Designing a Minibinder for a Bacillales ATPase

The target is an AAA family ATPase from Bacillales, or possibly one domain of it. The site is mostly helical and mixes acidic side chains with nonpolar ones.

Target sequence: MRMKNHQTSAVYVISGPAGVGKSTISTALANKLERSAYISGDDISHMHINGRKKPWESKEELSLIWDNILSLVRNFVKYGNDVVVDYIAFPQEAIWLYENVKDLNVTVMYVVLWADGKTLSQRDEMRPPEQQMGERCLILLNEFHASGFDRKHLLDTSGKRKDDIDEMIDEIMSNQRFRIC

Starting binder, 92 residues: QAEAARRRAESVAARLRARVEAGEIGRHLAAFLPLLEEALAGDWYSDLDRFERLMRRLFEREAKKDPGLSPETRRLFEELIEAVVARRRARQ

In silico complex, binder last:
């Protein structure tokens, strides 16, 4: 458990391809932190009702989502919390977030959760048919490959099970390789 | 049959890798090559027809992002997908 008295708050950006288990890791991380907030980018995205465009088809919509995430991150940090952001973030979004919160003297940890294509396809096949992601898992895996993100931020979940979650969370909390700047 | 398909896939992948190293393939399709190599090494999706459709759809999506894609390089990617699928069919 990480103590926060008289310490800099941490912002964890938990990213990775669709279907890799971001929400499972993110909620477990948030629950382990003494004072914390959990922010789901998907939940923020769906606050926009009429006029909403698909974030992968609209730079303006994606910017709105990130602006709202940033506002919440700043508020929770100002009130003494660590923050876990659960959303697909490529390096440019993670760096942008860091630049817009560094005035608050926070540590920003950027974690790209990773699973190989076999693991992602097996997980997708286990979903109910109406919830299966199909090619979107693979599209995002390919987009992370194409982004050229620094692999020091990668946390491989291939072959990991629920029993390994605590170990992965300890790694995320302690390993400085995930730190931006 | 499976071994012959594997050897064909490895040969085509090596030719594609050389083109990536020569800067002839845009970054999005260059990223697709290691994805296909990973799929050659392991069995993705239990439904082979679904696997083939997903690979072909992903290829076409990434190919649209590479306006300089030569017909020869396109053919190599299509041949690689075919060889990966053929290896799995032969193993069933």

Every structure and outcome here is computed, and none is measured in an assay. Each variant is built on the baseline, the best design so far, and compared with it.

Problem. A31G/L58I: keep or toss?

Solution. Toss; predicted binding worsens. In the baseline, binder Ala31 rests against target His145 and Ala146, and binder Leu58 against target Leu138 and Ile139. The variant has no reliable pose. Glycine and β-branched isoleucine may both weaken their helices, but we cannot separate them.

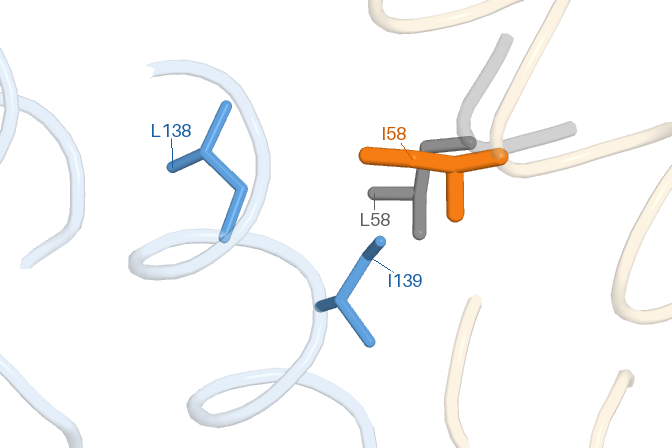
L58I beside target Leu138 and Ile139, with the old side chain gray, the new one orange and target residues blue. Each close-up shows one of several predicted models, with close polar atoms joined by dashes; the text follows the consensus of the predictions, so the two can differ.

Problem. Is D43E/D47R positive, negative or null for affinity?

Solution. Negative, by prediction. The binder's loop aspartates only graze the target, Asp43 at Lys118 and Asp47 at Glu125. Such faint contacts do not explain why the variant cannot be placed with confidence.

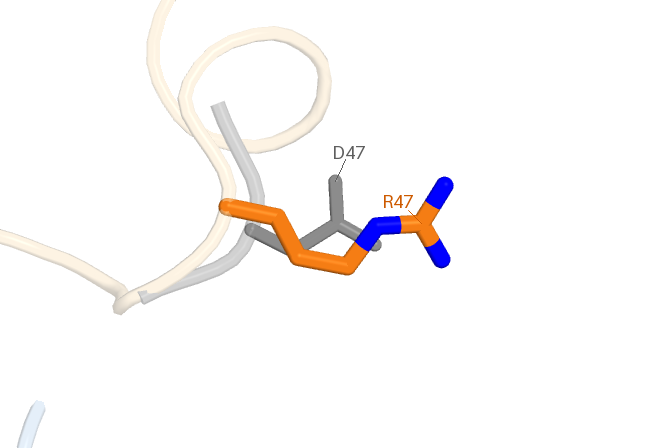
D47R, with no target residue close enough to draw.

Problem. Does P34F make the binder stickier?

Solution. Yes, it is predicted to be stickier. Pro34, in the binder's second helix, has no lasting contact, whereas phenylalanine lies against target His145. The added ring contact probably helps, and removing proline may steady the helix. This becomes the baseline.

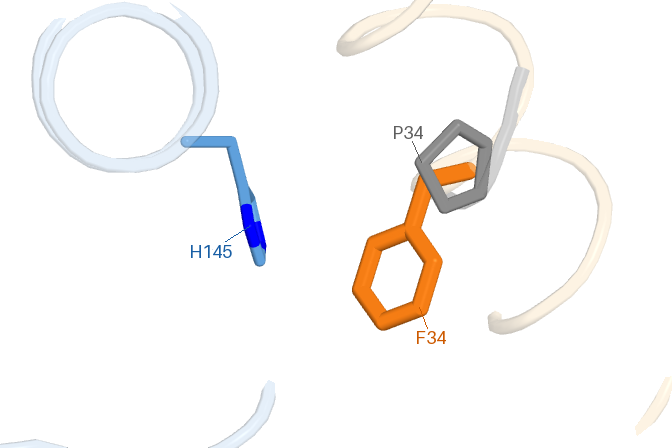
P34F beside target His145.

Problem. Does E38W hurt or help binding?

Solution. It hurts the prediction badly. Binder Glu38, also in the second helix, just brushes target Asp116 and Gly117. With tryptophan no dependable pose emerges, perhaps because the large ring does not fit there.

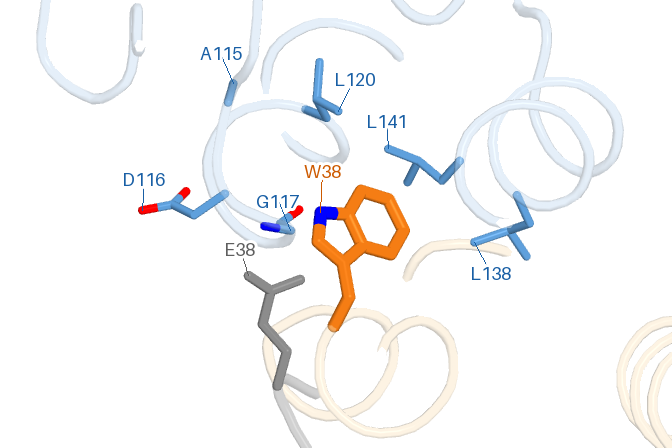
E38W among target Asp116, Gly117, Leu120, Leu138 and Leu141.

Problem. Should we keep Y45N or toss it?

Solution. Toss; modelled binding is far worse. In the binder's loop, Tyr45 makes a backbone hydrogen bond to target Ser121 and lies against Ser121 and Glu125. Asparagine gives no trustworthy pose, suggesting that the broad ring helps seat the loop.

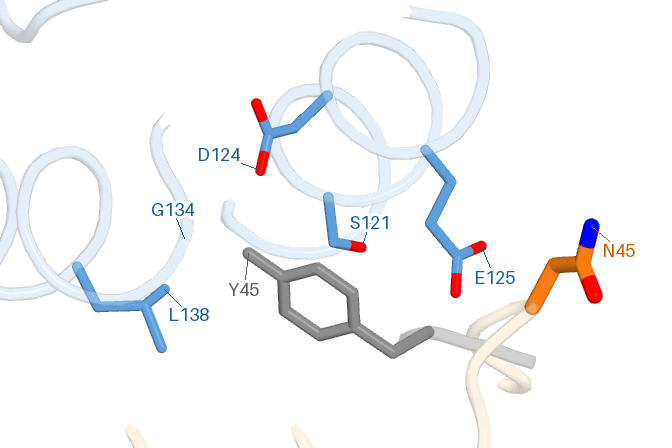
Y45N laid onto the baseline pose, near target Ser121, Glu125 and Leu138.

Problem. How would you rate L35M/W44Y for affinity?

Solution. Strongly negative, as computed. Binder Leu35 nestles against target Leu141, Asn142 and His145, while binder Trp44 covers target Gly117, Lys118 and Leu138. The variant's placement is uncertain. A more flexible chain or a smaller ring could each spoil the fit.

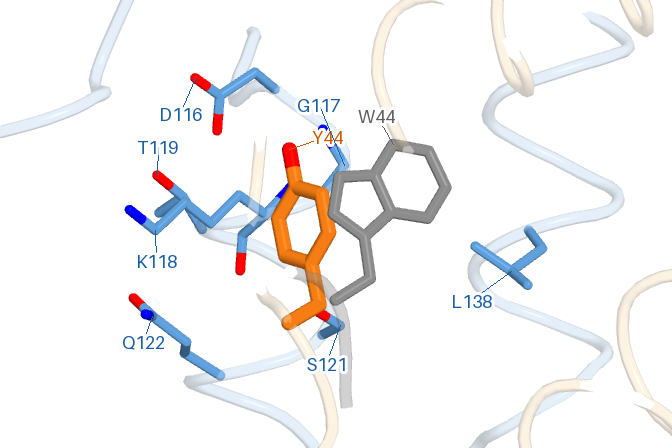
W44Y laid onto the baseline pose, near target Gly117, Lys118 and Leu138.

Problem. Is the binder stickier with F34I/Y45N?

Solution. No, we expect it to be less sticky. Binder Ile34 still meets target His145, but Asn45 holds none of the tyrosine's contacts. Binder Leu35 leaves target Leu141 and His145, and binder Ser46 loses its backbone hydrogen bond to target Glu125, which gains a salt bridge with binder Arg50. Having seen Y45N alone, we can suspect it again.

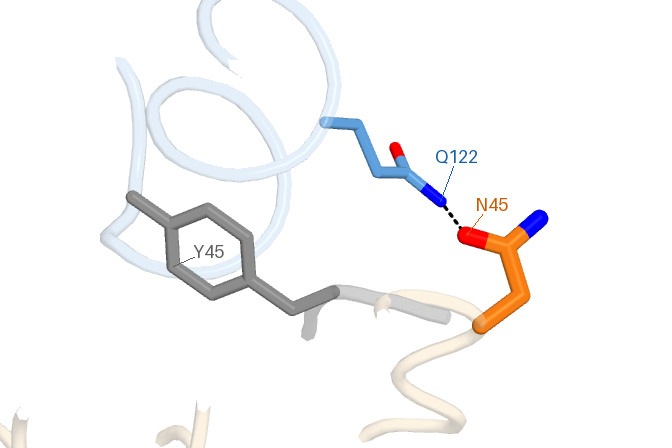
Y45N near target Gln122, with the old binder laid onto the new pose.

Problem. Say whether R50I/L54V hurts or helps.

Solution. It hurts predicted binding. In the binder's third helix, Arg50 forms a salt bridge with target Asp124 and a hydrogen bond with Gln132; isoleucine can make neither. Binder Leu54 touches target Glu135 and Leu138, while the shorter valine reaches only Glu135. Either loss could matter.

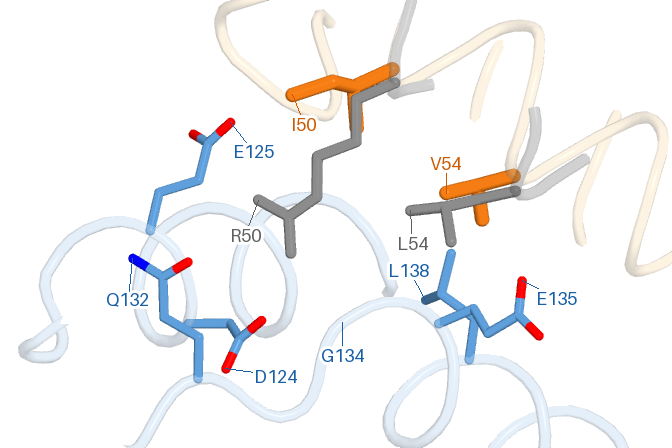
R50I/L54V near target Asp124, Gln132, Glu135 and Leu138.

Problem. G68K: keep or toss?

Solution. Either; predicted binding is about the same. Neither glycine nor lysine at this binder loop position stays in touch with the target. The baseline retains Gly68.

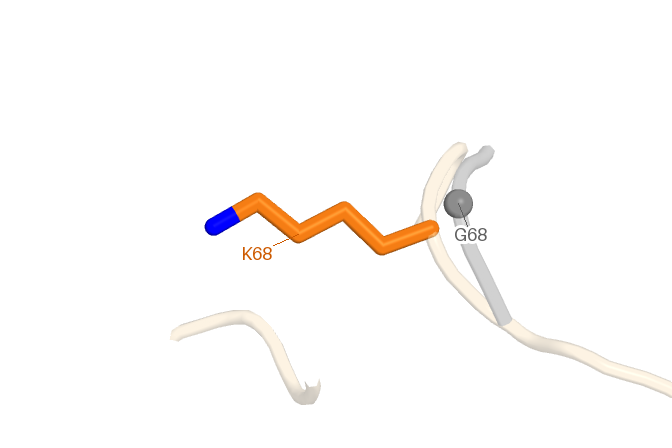
G68K, with no target residue close enough to draw.

Problem. Rate A14R/H28Y as positive, negative or null.

Solution. Positive for modelled affinity, and both changes enter the baseline. Position 14, in the binder's first helix, has no steady contact before or after. Binder Tyr28, like the histidine, makes a backbone hydrogen bond to target Asn142 and leans on Ala146. These unchanged contacts leave the gain unexplained.

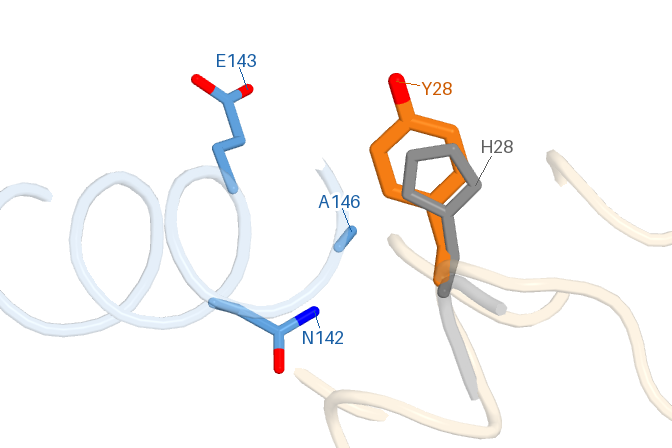
H28Y beside target Asn142, Glu143 and Ala146.

Problem. Does D43Q/Y45L make the binder stickier?

Solution. No, it is computed to be far less sticky. Binder Gln43 skims target Lys118 as aspartate does, but Leu45 gives up target Ser121 and Glu125 and merely brushes Gln122. Binder Trp44 picks up Ser121, and binder Leu35 loses target Leu141. Though not isolated here, leucine seems another poor substitute for the ring.

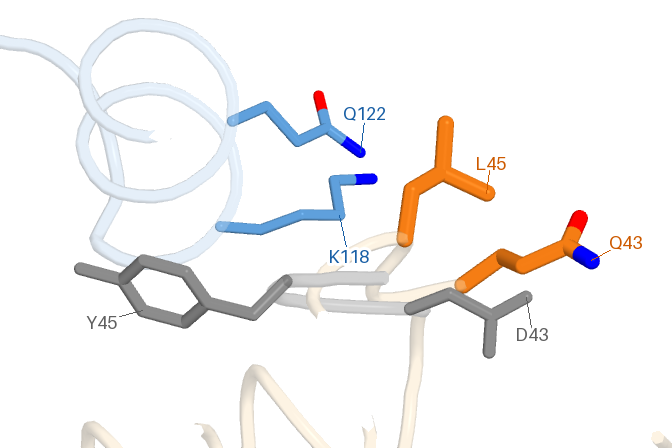
D43Q/Y45L near target Lys118 and Gln122, with the old binder laid onto the new pose.

Problem. Does R57M hurt or help?

Solution. It helps predicted binding and joins the baseline. Arg57, in the binder's third helix, forms a salt bridge with target Glu135; methionine instead lies along Glu135 and Ile139. Covering nonpolar surface is plausibly worth more here than an ion pair that competes with water.

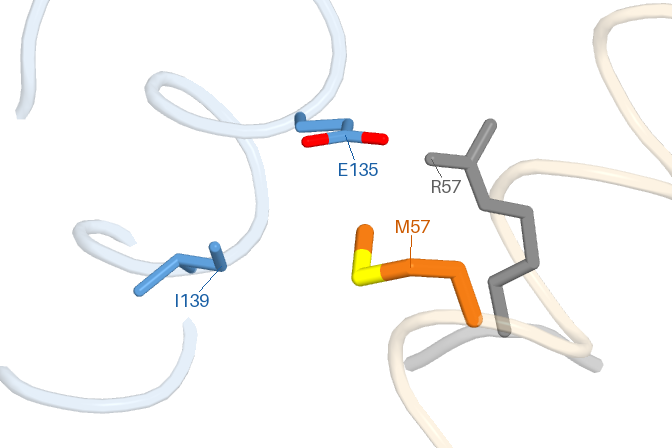
R57M beside target Glu135 and Ile139.

Problem. Do we keep D47V or toss it?

Solution. Toss; expected binding falls sharply, with no reliable pose. Binder Asp47 hardly meets target Glu125, so contacts offer little explanation. Aspartate may support the loop's shape, which would also fit the earlier variant containing D47R.

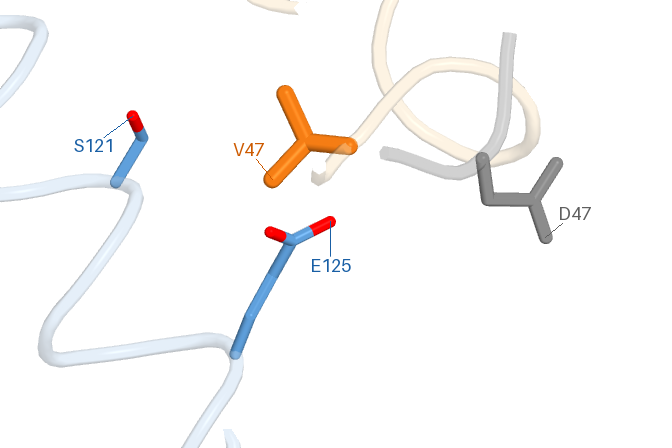
D47V laid onto the baseline pose, near target Ser121 and Glu125.

Problem. Is A31R/D43T positive, negative or null?

Solution. Strongly negative for predicted affinity, and the pose is uncertain. Binder Ala31 sits close against target His145 and Ala146, where arginine may be too bulky, while binder Asp43 only skims target Lys118. Neither change is tested alone.

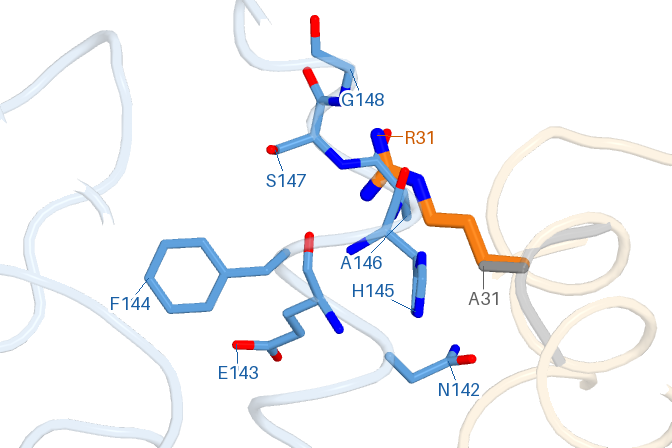
A31R laid onto the baseline pose, near target Asn142, His145 and Ala146.

Problem. Is the binder stickier with D43Y/R50Q?

Solution. No, far less sticky in the model, with no dependable pose. Neutral glutamine cannot reproduce binder Arg50's salt bridge to target Asp124, and tyrosine removes the binder's negative charge near target Lys118. Either may contribute.

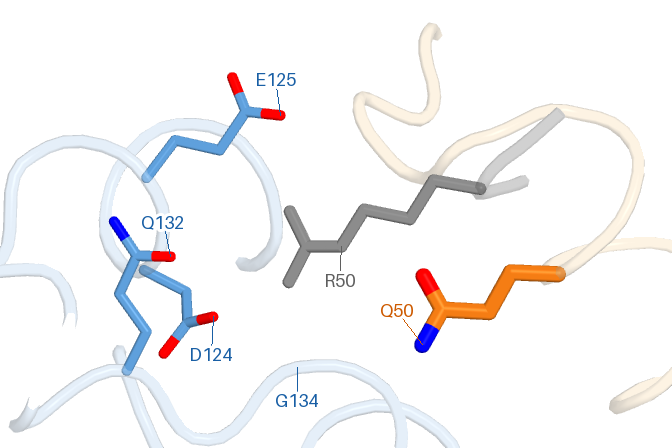
R50Q near target Asp124, Glu125 and Gln132.

Problem. Say whether F32S/D43E hurts or helps.

Solution. It helps computed binding, and both changes are kept. Binder Ser32 retains phenylalanine's backbone hydrogen bond to target Asn142 and adds one through its hydroxyl. Binder Glu43 still only grazes target Lys118. Binder Ala31 now touches Asn142 and binder Met55 reaches target Leu138, while binder Glu62 loses its hydrogen bond to Asn142. Serine is a plausible source of the gain, but it is not isolated.

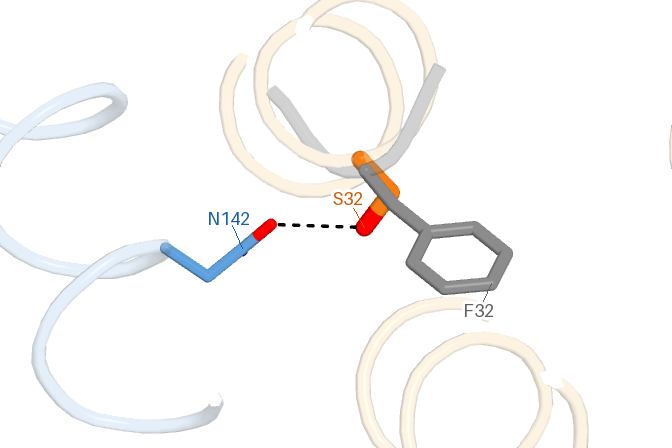
F32S beside target Asn142.

This variant is the best overall. It carries A14R/H28Y/F32S/P34F/D43E/R57M, has a confidently modelled interface, and is predicted to bind far better than the start.

Final binder: QAEAARRRAESVARRLRARVEAGEIGRYLAASLFLLEEALAGEWYSDLDRFERLMRMLFEREAKKDPGLSPETRRLFEELIEAVVARRRARQ

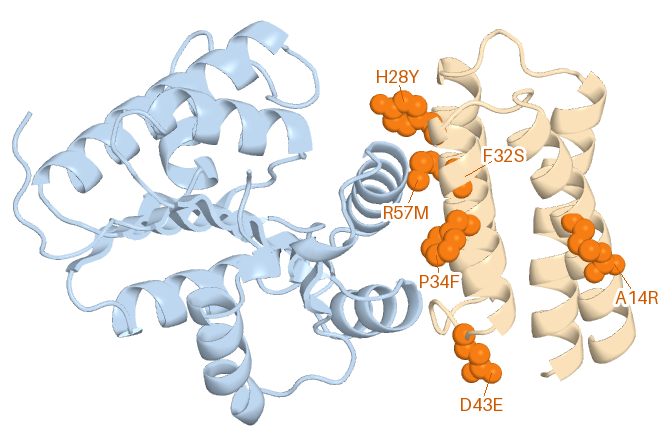
The final complex, with the target pale blue, the binder pale orange and side chains that differ from the start as orange spheres.

What, then, does this target want? Along the binder's second helix, the predictions favor small Ala31, with Phe34 and Leu35 against target His145, and hydrogen bonds from Tyr28 and Ser32 to target Asn142. In the binder's loop they favor the rings of Trp44 and Tyr45, Ser46 bonded to target Glu125, and Asp47 left in place. On the third helix they favor nonpolar Leu54, Met55, Met57 and Leu58 over target Leu138 and Ile139, flanked by positive charges: binder Arg50 for target Asp124, and binder Arg61 and Lys65 for target Glu143.

The predictions argue against tryptophan at binder position 38, losing the ring at 45, and valine at 47. From paired changes alone, they also caution against replacing binder Ala31 or Arg50, or giving up the acidic side chain at 43.